# Designing a nanobody against a DUF6898 protein

An aspartate on a loop of the target, a DUF6898 family protein from Minwuia, sits among the polar side chains of the starting nanobody. Nearby, a strand and a helix complete the site. All structures and changes in binding described here are computed, and none is confirmed by measurement.

Target sequence, possibly a single domain: MSDVYLEYTVMDDMVRVAAIDEATGTEAILIGPVSAGRKALKQAAIQKLEYVLAKQAKAARSDTPRPGYWA

Starting nanobody: QVQLVESGGGLVQAGDSLRLSCAASGRTFSDYWMGWFRQALGKEREFVAVISSSGRSTYYTDSVKGRFTISRDNAKNTVYLQMNSLKPEDTAVYYCARFAGLIIDLINPEGYVDYWGQGTQVTVSS

Folding the sequences together gives this model.
């Protein structure tokens, strides 16, 4: 399992959290109120990142020849 | 039931300013985060700006940062978008939006909107 980095940016009553998969550089970016708490924002960001990574892995099983490699 | 009605769109020249307004119906306007999206012809609707329920925090897409300002007046149930230094690339239908949840995914933020306005056209000629 790849490491996940968390980046928080706090504004007055708003928090931006990015969850970043180290291996792929894929990120999920959420915003929410400070009152929601960092734990809830962290869990939501990680959950969203996991969803995106799973979707990418599913798409990667589709093999289609690319035009550029046979010219 | 919530209705959002945008106004203030029009045809302007590059470099001009324009102010959009969004009037919201209902008694709980001040409980919700509000935003603006835009959709250019042939493109998907994209996030422009969001403002917290208190009006104290804002967040903008990179292409409008420093030029556009979102604000709100909770006594009037109104959200504004002040658009300065307009460019032809800003040409779009602008939509007012109310966010349903407390946490918004900035990669797919329109999935977190529960009410949309009908939109107002902004056209910027060169």
């Amino acid at each position: 399992m790849s490491d996940v980095y968390l980046e928080y940016t706090v504004m007055d009553d708003m928090v931006r959290v990015a969850a970043i998969d180290e291996a792929t550089g894929t990120e999920a970016i959420l915003i929410g109120p400070v009152s929601a708490g960092r734990k809830a924002l962290k869990q939501a960001a990680i959950q969203k990142l996991e969803y995106v990574l799973a979707k990418q892995a599913k798409a990667a099983r589709s093999d289609t020849p690319r035009p550029g490699y046979w010219a | 039931q919530v209705q959002l009605v945008e106004s203030g769109g029009g045809l302007v020249q590059a470099g001009d300013s324009l102010r959009l307004s969004c009037a919201a119906s209902g008694r709980t306007f001040s409980d919700y985060w509000m935003g603006w999206f835009r959709q250019a012809l042939g493109k998907e609707r994209e996030f422009v700006a969001v403002i917290s329920s208190s009006g104290r925090s804002t967040y903008y897409t990179d292409s409008v940062k420093g030029r556009f300002t979102i604000s709100r007046d909770n006594a009037k149930n109104t959200v504004y978008l002040q658009m300065n230094s307009l460019k032809p690339e800003d040409t779009a239908v602008y939509y007012c939006a109310r966010f349903a949840g407390l946490i918004i995914d900035l990669i797919n933020p329109e999935g977190y909107v529960d009410y949309w306005g009908q939109g107002t056209q902004v056209t910027v000629s060169s």

Numbering runs sequentially along each chain, without an antibody scheme. Each trial makes replacements in the template, the best nanobody so far, and is compared with it.

## The target's strand and acidic loop

Q: The first trial changes CDR3's Ile104 to Arg. The isoleucine packs against target Ile31 and forms a backbone hydrogen bond with it. Is binding lost?

A: Yes, predicted binding declines. No reliable pose emerges, but a long, charged side chain probably suits this nonpolar spot poorly.

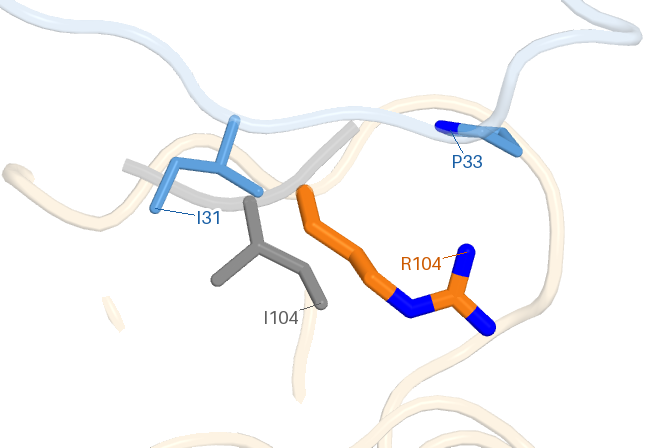
Ile104 to Arg near Ile31 and Pro33, with the old side chain gray, the new one orange and target residues blue. In every panel, a dashed line is a polar contact in that particular model; the text follows the consensus of the predictions, so the two can differ.

Q: CDR2's Ser57 hydrogen-bonds to the side chain and backbone of target Asp13 and rests on Met14. Is the Ser57 to Lys variant worse at binding than the template?

A: Yes, it is predicted to be far worse. Its placement is uncertain; lysine may be too large here, despite the attractive negative charge nearby.

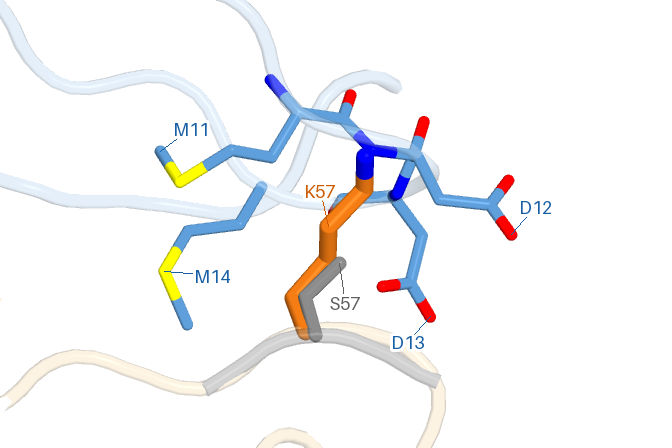
Ser57 to Lys, overlaid on the template's pose, near target Met11, Asp12, Asp13 and Met14.

Q: CDR2's Ser52 also hydrogen-bonds to target Asp13. Would Ser52 to Thr make a stronger or a weaker candidate?

A: Stronger, the prediction suggests, and it becomes the template. Threonine keeps the bond and packs against Asp13 and Met14, while binder Tyr59 also reaches Met14. The added methyl probably fills a small gap.

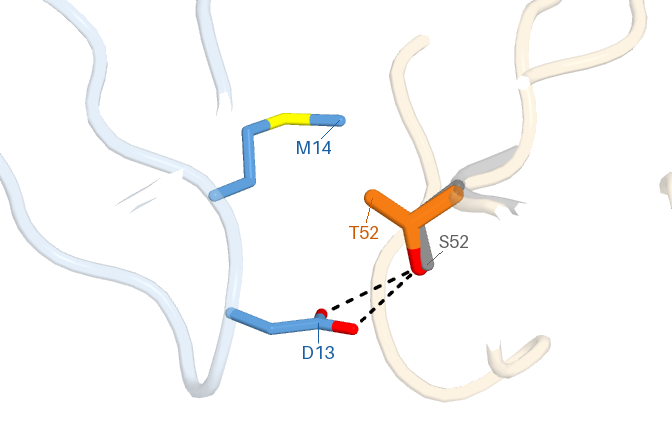
Ser52 to Thr beside target Asp13 and Met14.

Q: CDR2's Tyr59 now lies against target Met14 and Arg16. Is binding lost with Tyr59 to Leu?

A: No, the model shows a gain, and Leu59 is carried forward. It retains Met14 and gives up Arg16. A compact nonpolar side chain may suit the methionine, though the contacts alone don't explain the improvement.

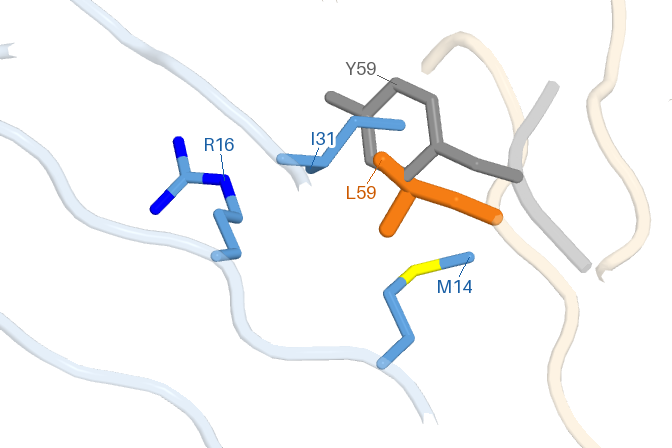
Tyr59 to Leu near target Met14, Arg16 and Ile31.

Q: Thr52 bonds to target Asp13 and packs on it and Met14. Does Thr52 to Tyr bind worse than the template?

A: Yes, far worse in the model. Tyrosine touches Asp13 and Pro33 but loses the hydrogen bond and Met14. Binder Trp33 leaves Pro33, binder Arg56 stops packing on Asp12 and Asp13, and binder Leu106 meets Arg16. The ring seems to crowd the interface.

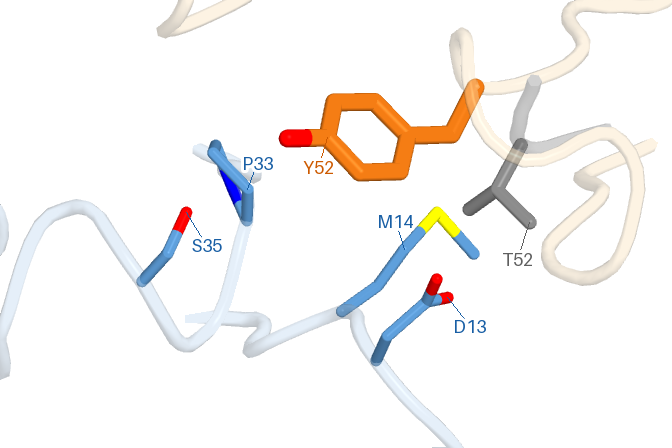
Thr52 to Tyr among target Asp13, Met14, Pro33 and Ser35.

Q: Would Thr52 to Leu, at the same spot against target Asp13 and Met14, give a stronger or a weaker candidate?

A: Much weaker, the computation indicates, with no dependable pose. Leucine is bulkier and has no hydroxyl. Taken together, the variants suggest that this position needs a small hydrogen-bond donor.

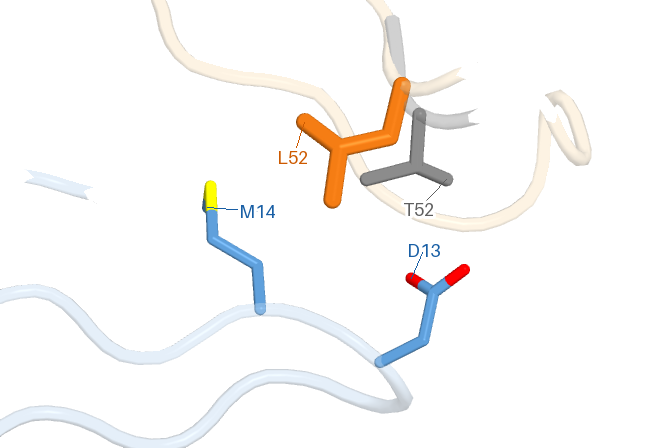
Thr52 to Leu beside target Asp13 and Met14.

## CDR3 between strand and helix

Q: Asp105 touches target Leu30 and forms a salt bridge with Lys48 in the helix. Leu106 packs on target Ile29 and Ile31, bonding backbone to backbone with Ile29. Is binding lost with Asp105 to Tyr plus Leu106 to Met?

A: No, it is predicted to improve, and both enter the template. Tyr105 trades the salt bridge for packing across Leu30, Ala44 and Lys48. Met106 keeps leucine's contacts and adds Leu30. Binder Leu59 reaches Ile31, while binder Ile107 loosens from Ile29. Broader nonpolar coverage may help, but neither replacement can be credited alone.

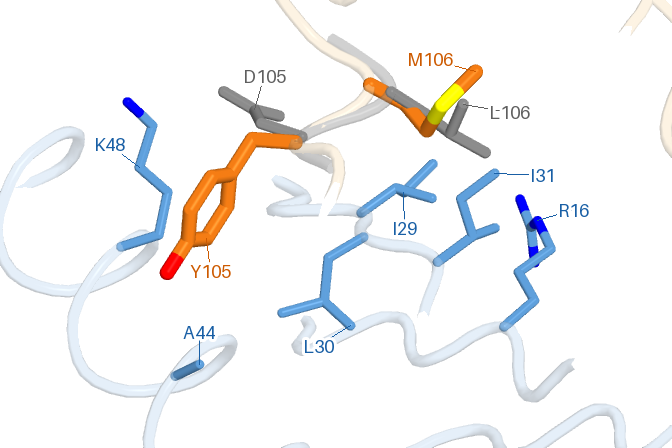
Asp105 to Tyr and Leu106 to Met near target Arg16, Ile29, Leu30, Ile31, Ala44 and Lys48.

Q: Tyr105 covers target Leu30, Ala44 and Lys48. Is the Tyr105 to Arg variant a worse binder than the template?

A: Yes, it is expected to be far worse. The model cannot place it with confidence. Unlike aspartate or tyrosine, arginine would bring positive charge close to Lys48, a plausible source of repulsion.

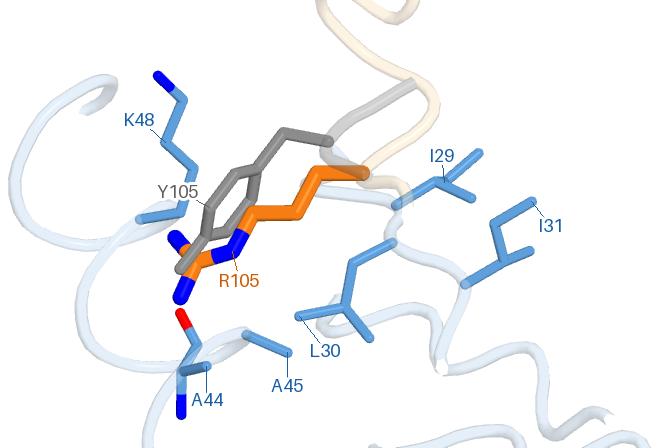
Tyr105 to Arg, overlaid on the template's pose, near target Ile29, Leu30, Ile31, Ala44, Ala45 and Lys48.

Q: Ile107 only grazes target Ile29 and Lys48. Would Ile107 to Asp be a stronger or a weaker candidate?

A: Stronger, by prediction, so Asp107 joins the template. It forms a salt bridge with Lys48, probably restoring charge pairing at little cost in packing.

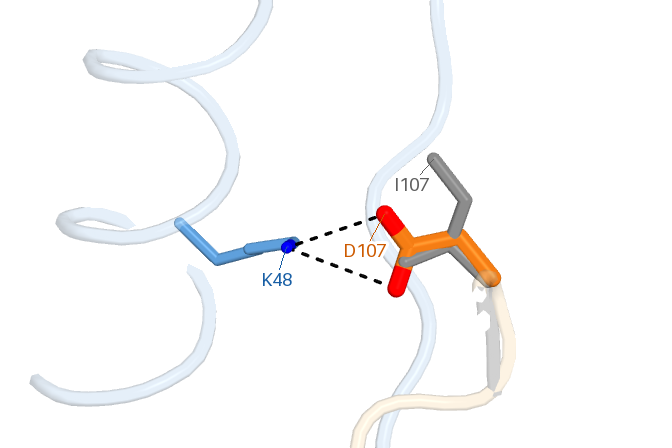
Ile107 to Asp beside target Lys48.

## Around Asp13 and Met14

Q: Ser57 now hydrogen-bonds to target Asp13 and the backbone of Asp13 and Met14, and packs on Met14. Is binding lost with Ser57 to Ala?

A: No, modelled binding is preserved, and the template keeps serine. Alanine loses the bonds but packs on Met11 and Met14. Given lysine's result, small size seems to matter more than the hydroxyl.

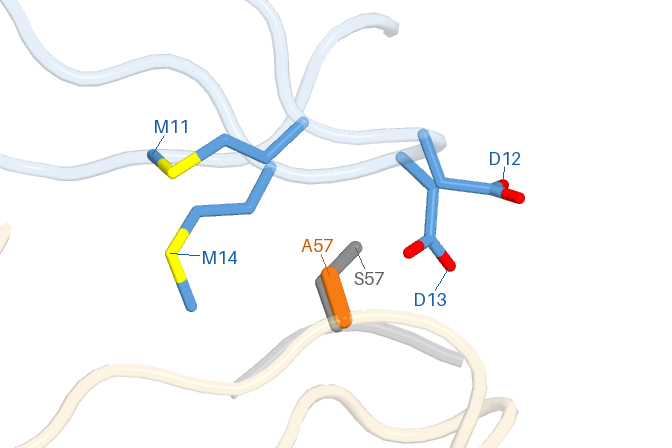
Ser57 to Ala near target Met11, Asp12, Asp13 and Met14.

Q: CDR1's Trp33 spans target Met14, Ile31, Gly32 and Pro33. Is the Trp33 to Phe variant worse at binding?

A: Yes, it is computed to be worse. Phenylalanine retains only Pro33, and binder Leu59 loses Met14. The smaller ring apparently cannot cover the patch.

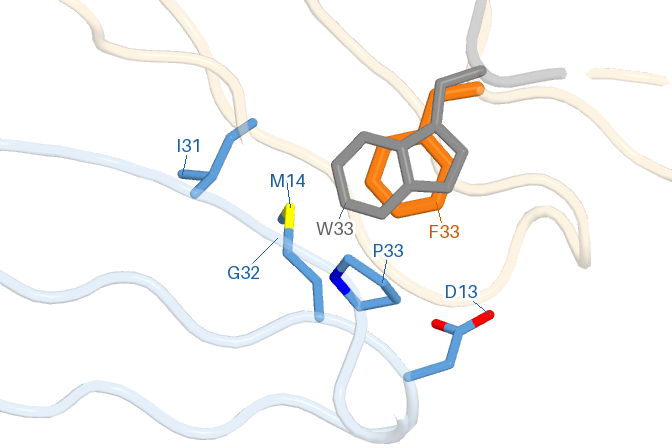
Trp33 to Phe near target Asp13, Met14, Ile31, Gly32 and Pro33.

Q: CDR2's Ser54 hydrogen-bonds to target Asp13. Would Ser54 to Glu make a stronger or a weaker candidate?

A: Neither; the predictions are about equal, and serine stays. Glutamate puts a like charge near Asp13, while binder Ser57 gains a backbone hydrogen bond to that aspartate. This might compensate, but the tolerance is not clearly explained.

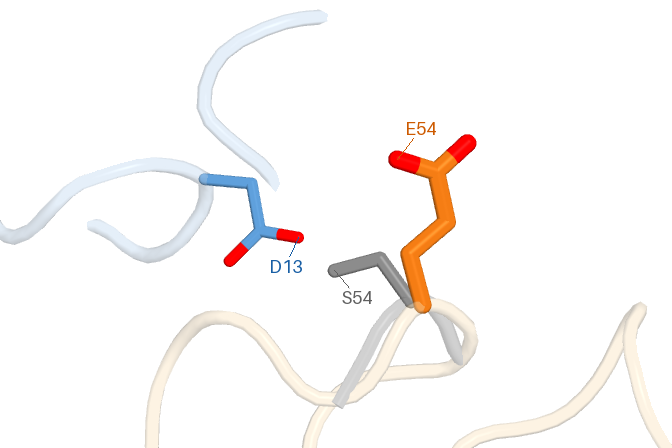
Ser54 to Glu beside target Asp13.

## CDR3 along the strand

Q: Leu102 rests on target Pro33. Is binding lost with Leu102 to Pro?

A: No, it holds about level in the model, and the template is unchanged. Proline also rests on Pro33, suggesting that leucine's length is unnecessary.

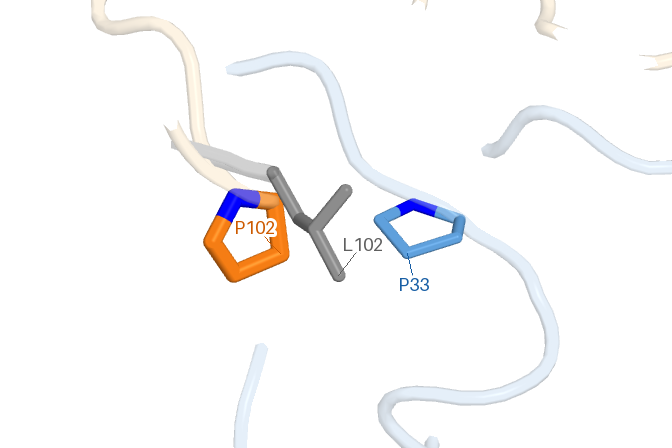
Leu102 to Pro beside target Pro33.

Q: Leu102 touches target Pro33, and Ile103 packs on target Leu30 and Leu41. Does combining Leu102 to Asp with Ile103 to Asp give a worse binder than the template?

A: Yes, the predicted decline is large. Asp102 still meets Pro33, Asp103 keeps Leu30 but loses Leu41, and binder Met106 leaves Leu30. Charge against nonpolar surface is probably costly, though the replacements' effects cannot be separated.

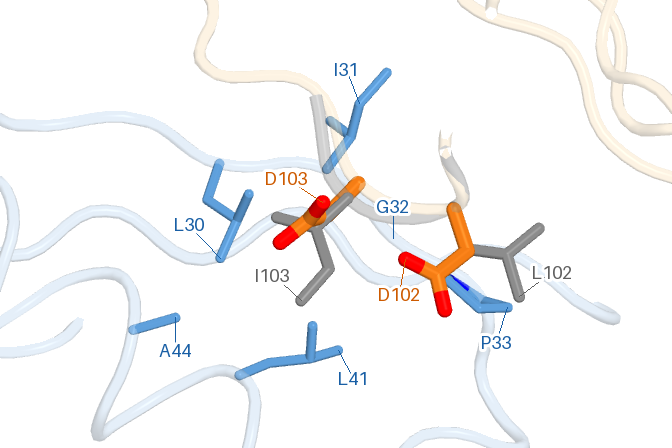
Leu102 to Asp and Ile103 to Asp near target Leu30, Ile31, Gly32, Pro33, Leu41 and Ala44.

Q: Met106 covers target Ile29, Leu30 and Ile31 and bonds to Ile29's backbone. Would Met106 to Asp be a stronger or a weaker candidate?

A: Much weaker, according to the model. Aspartate keeps its Ile29 contacts but abandons Leu30 and Ile31, instead touching target Gly68 and Trp70 and forming a backbone bond with Tyr69. These apparently cannot replace the nonpolar packing of leucine or methionine.

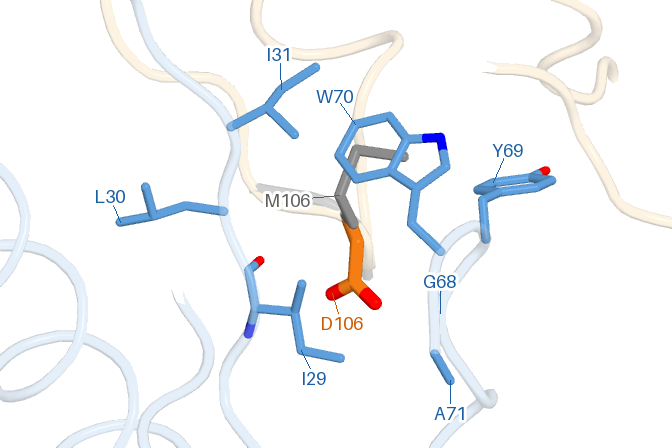
Met106 to Asp near target Ile29, Leu30, Ile31, Gly68, Tyr69, Trp70 and Ala71.

Q: Is binding lost when Leu102, against target Pro33, changes to Thr?

A: No, predicted binding is about the same, and leucine remains. Threonine keeps the contact, which seems to accept varied uncharged side chains.

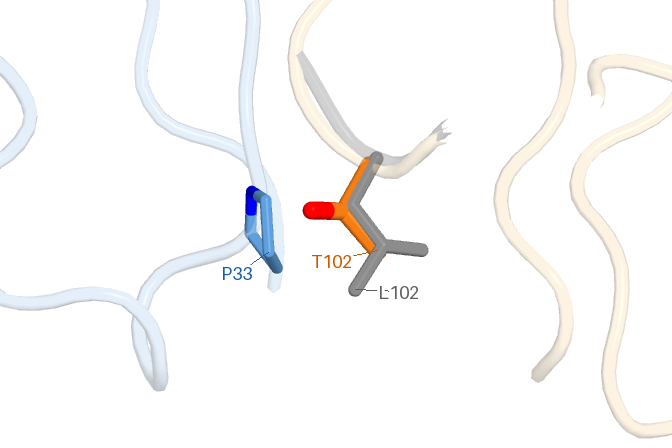
Leu102 to Thr beside target Pro33.

## What the target asks of a binder

The best design carries Thr52, Leu59, Tyr105, Met106 and Asp107. It is predicted to bind far better than the start, with a confidently modelled interface.

Final nanobody: QVQLVESGGGLVQAGDSLRLSCAASGRTFSDYWMGWFRQALGKEREFVAVITSSGRSTLYTDSVKGRFTISRDNAKNTVYLQMNSLKPEDTAVYYCARFAGLIIYMDNPEGYVDYWGQGTQVTVSS

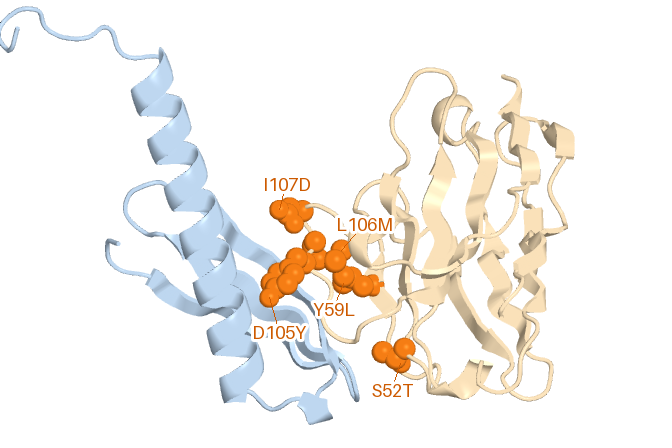
The final complex, with the target pale blue, the nanobody pale orange and side chains that differ from the start as orange spheres.

At the target's acidic loop, the predictions favor a small donor, best threonine, at binder position 52 and a small side chain at 57. Binder Arg56 pairs with Asp12 and Asp13, though it is never varied. Across target Met14 and Ile31, they favor tryptophan at binder position 33 and leucine at 59.

Along the strand and helix, they favor nonpolar side chains at binder positions 103, 104 and 106, with 104 and 106 also bonding through the backbone. Tyrosine at 105, gained together with Met106, covers the helix, and aspartate at 107 pairs with target Lys48. Binder positions 54 and 102 allow some variety.

The predictions argue against bulk at binder positions 52 and 57, a smaller ring at 33, charge against the strand's nonpolar surface, and positive charge facing target Lys48.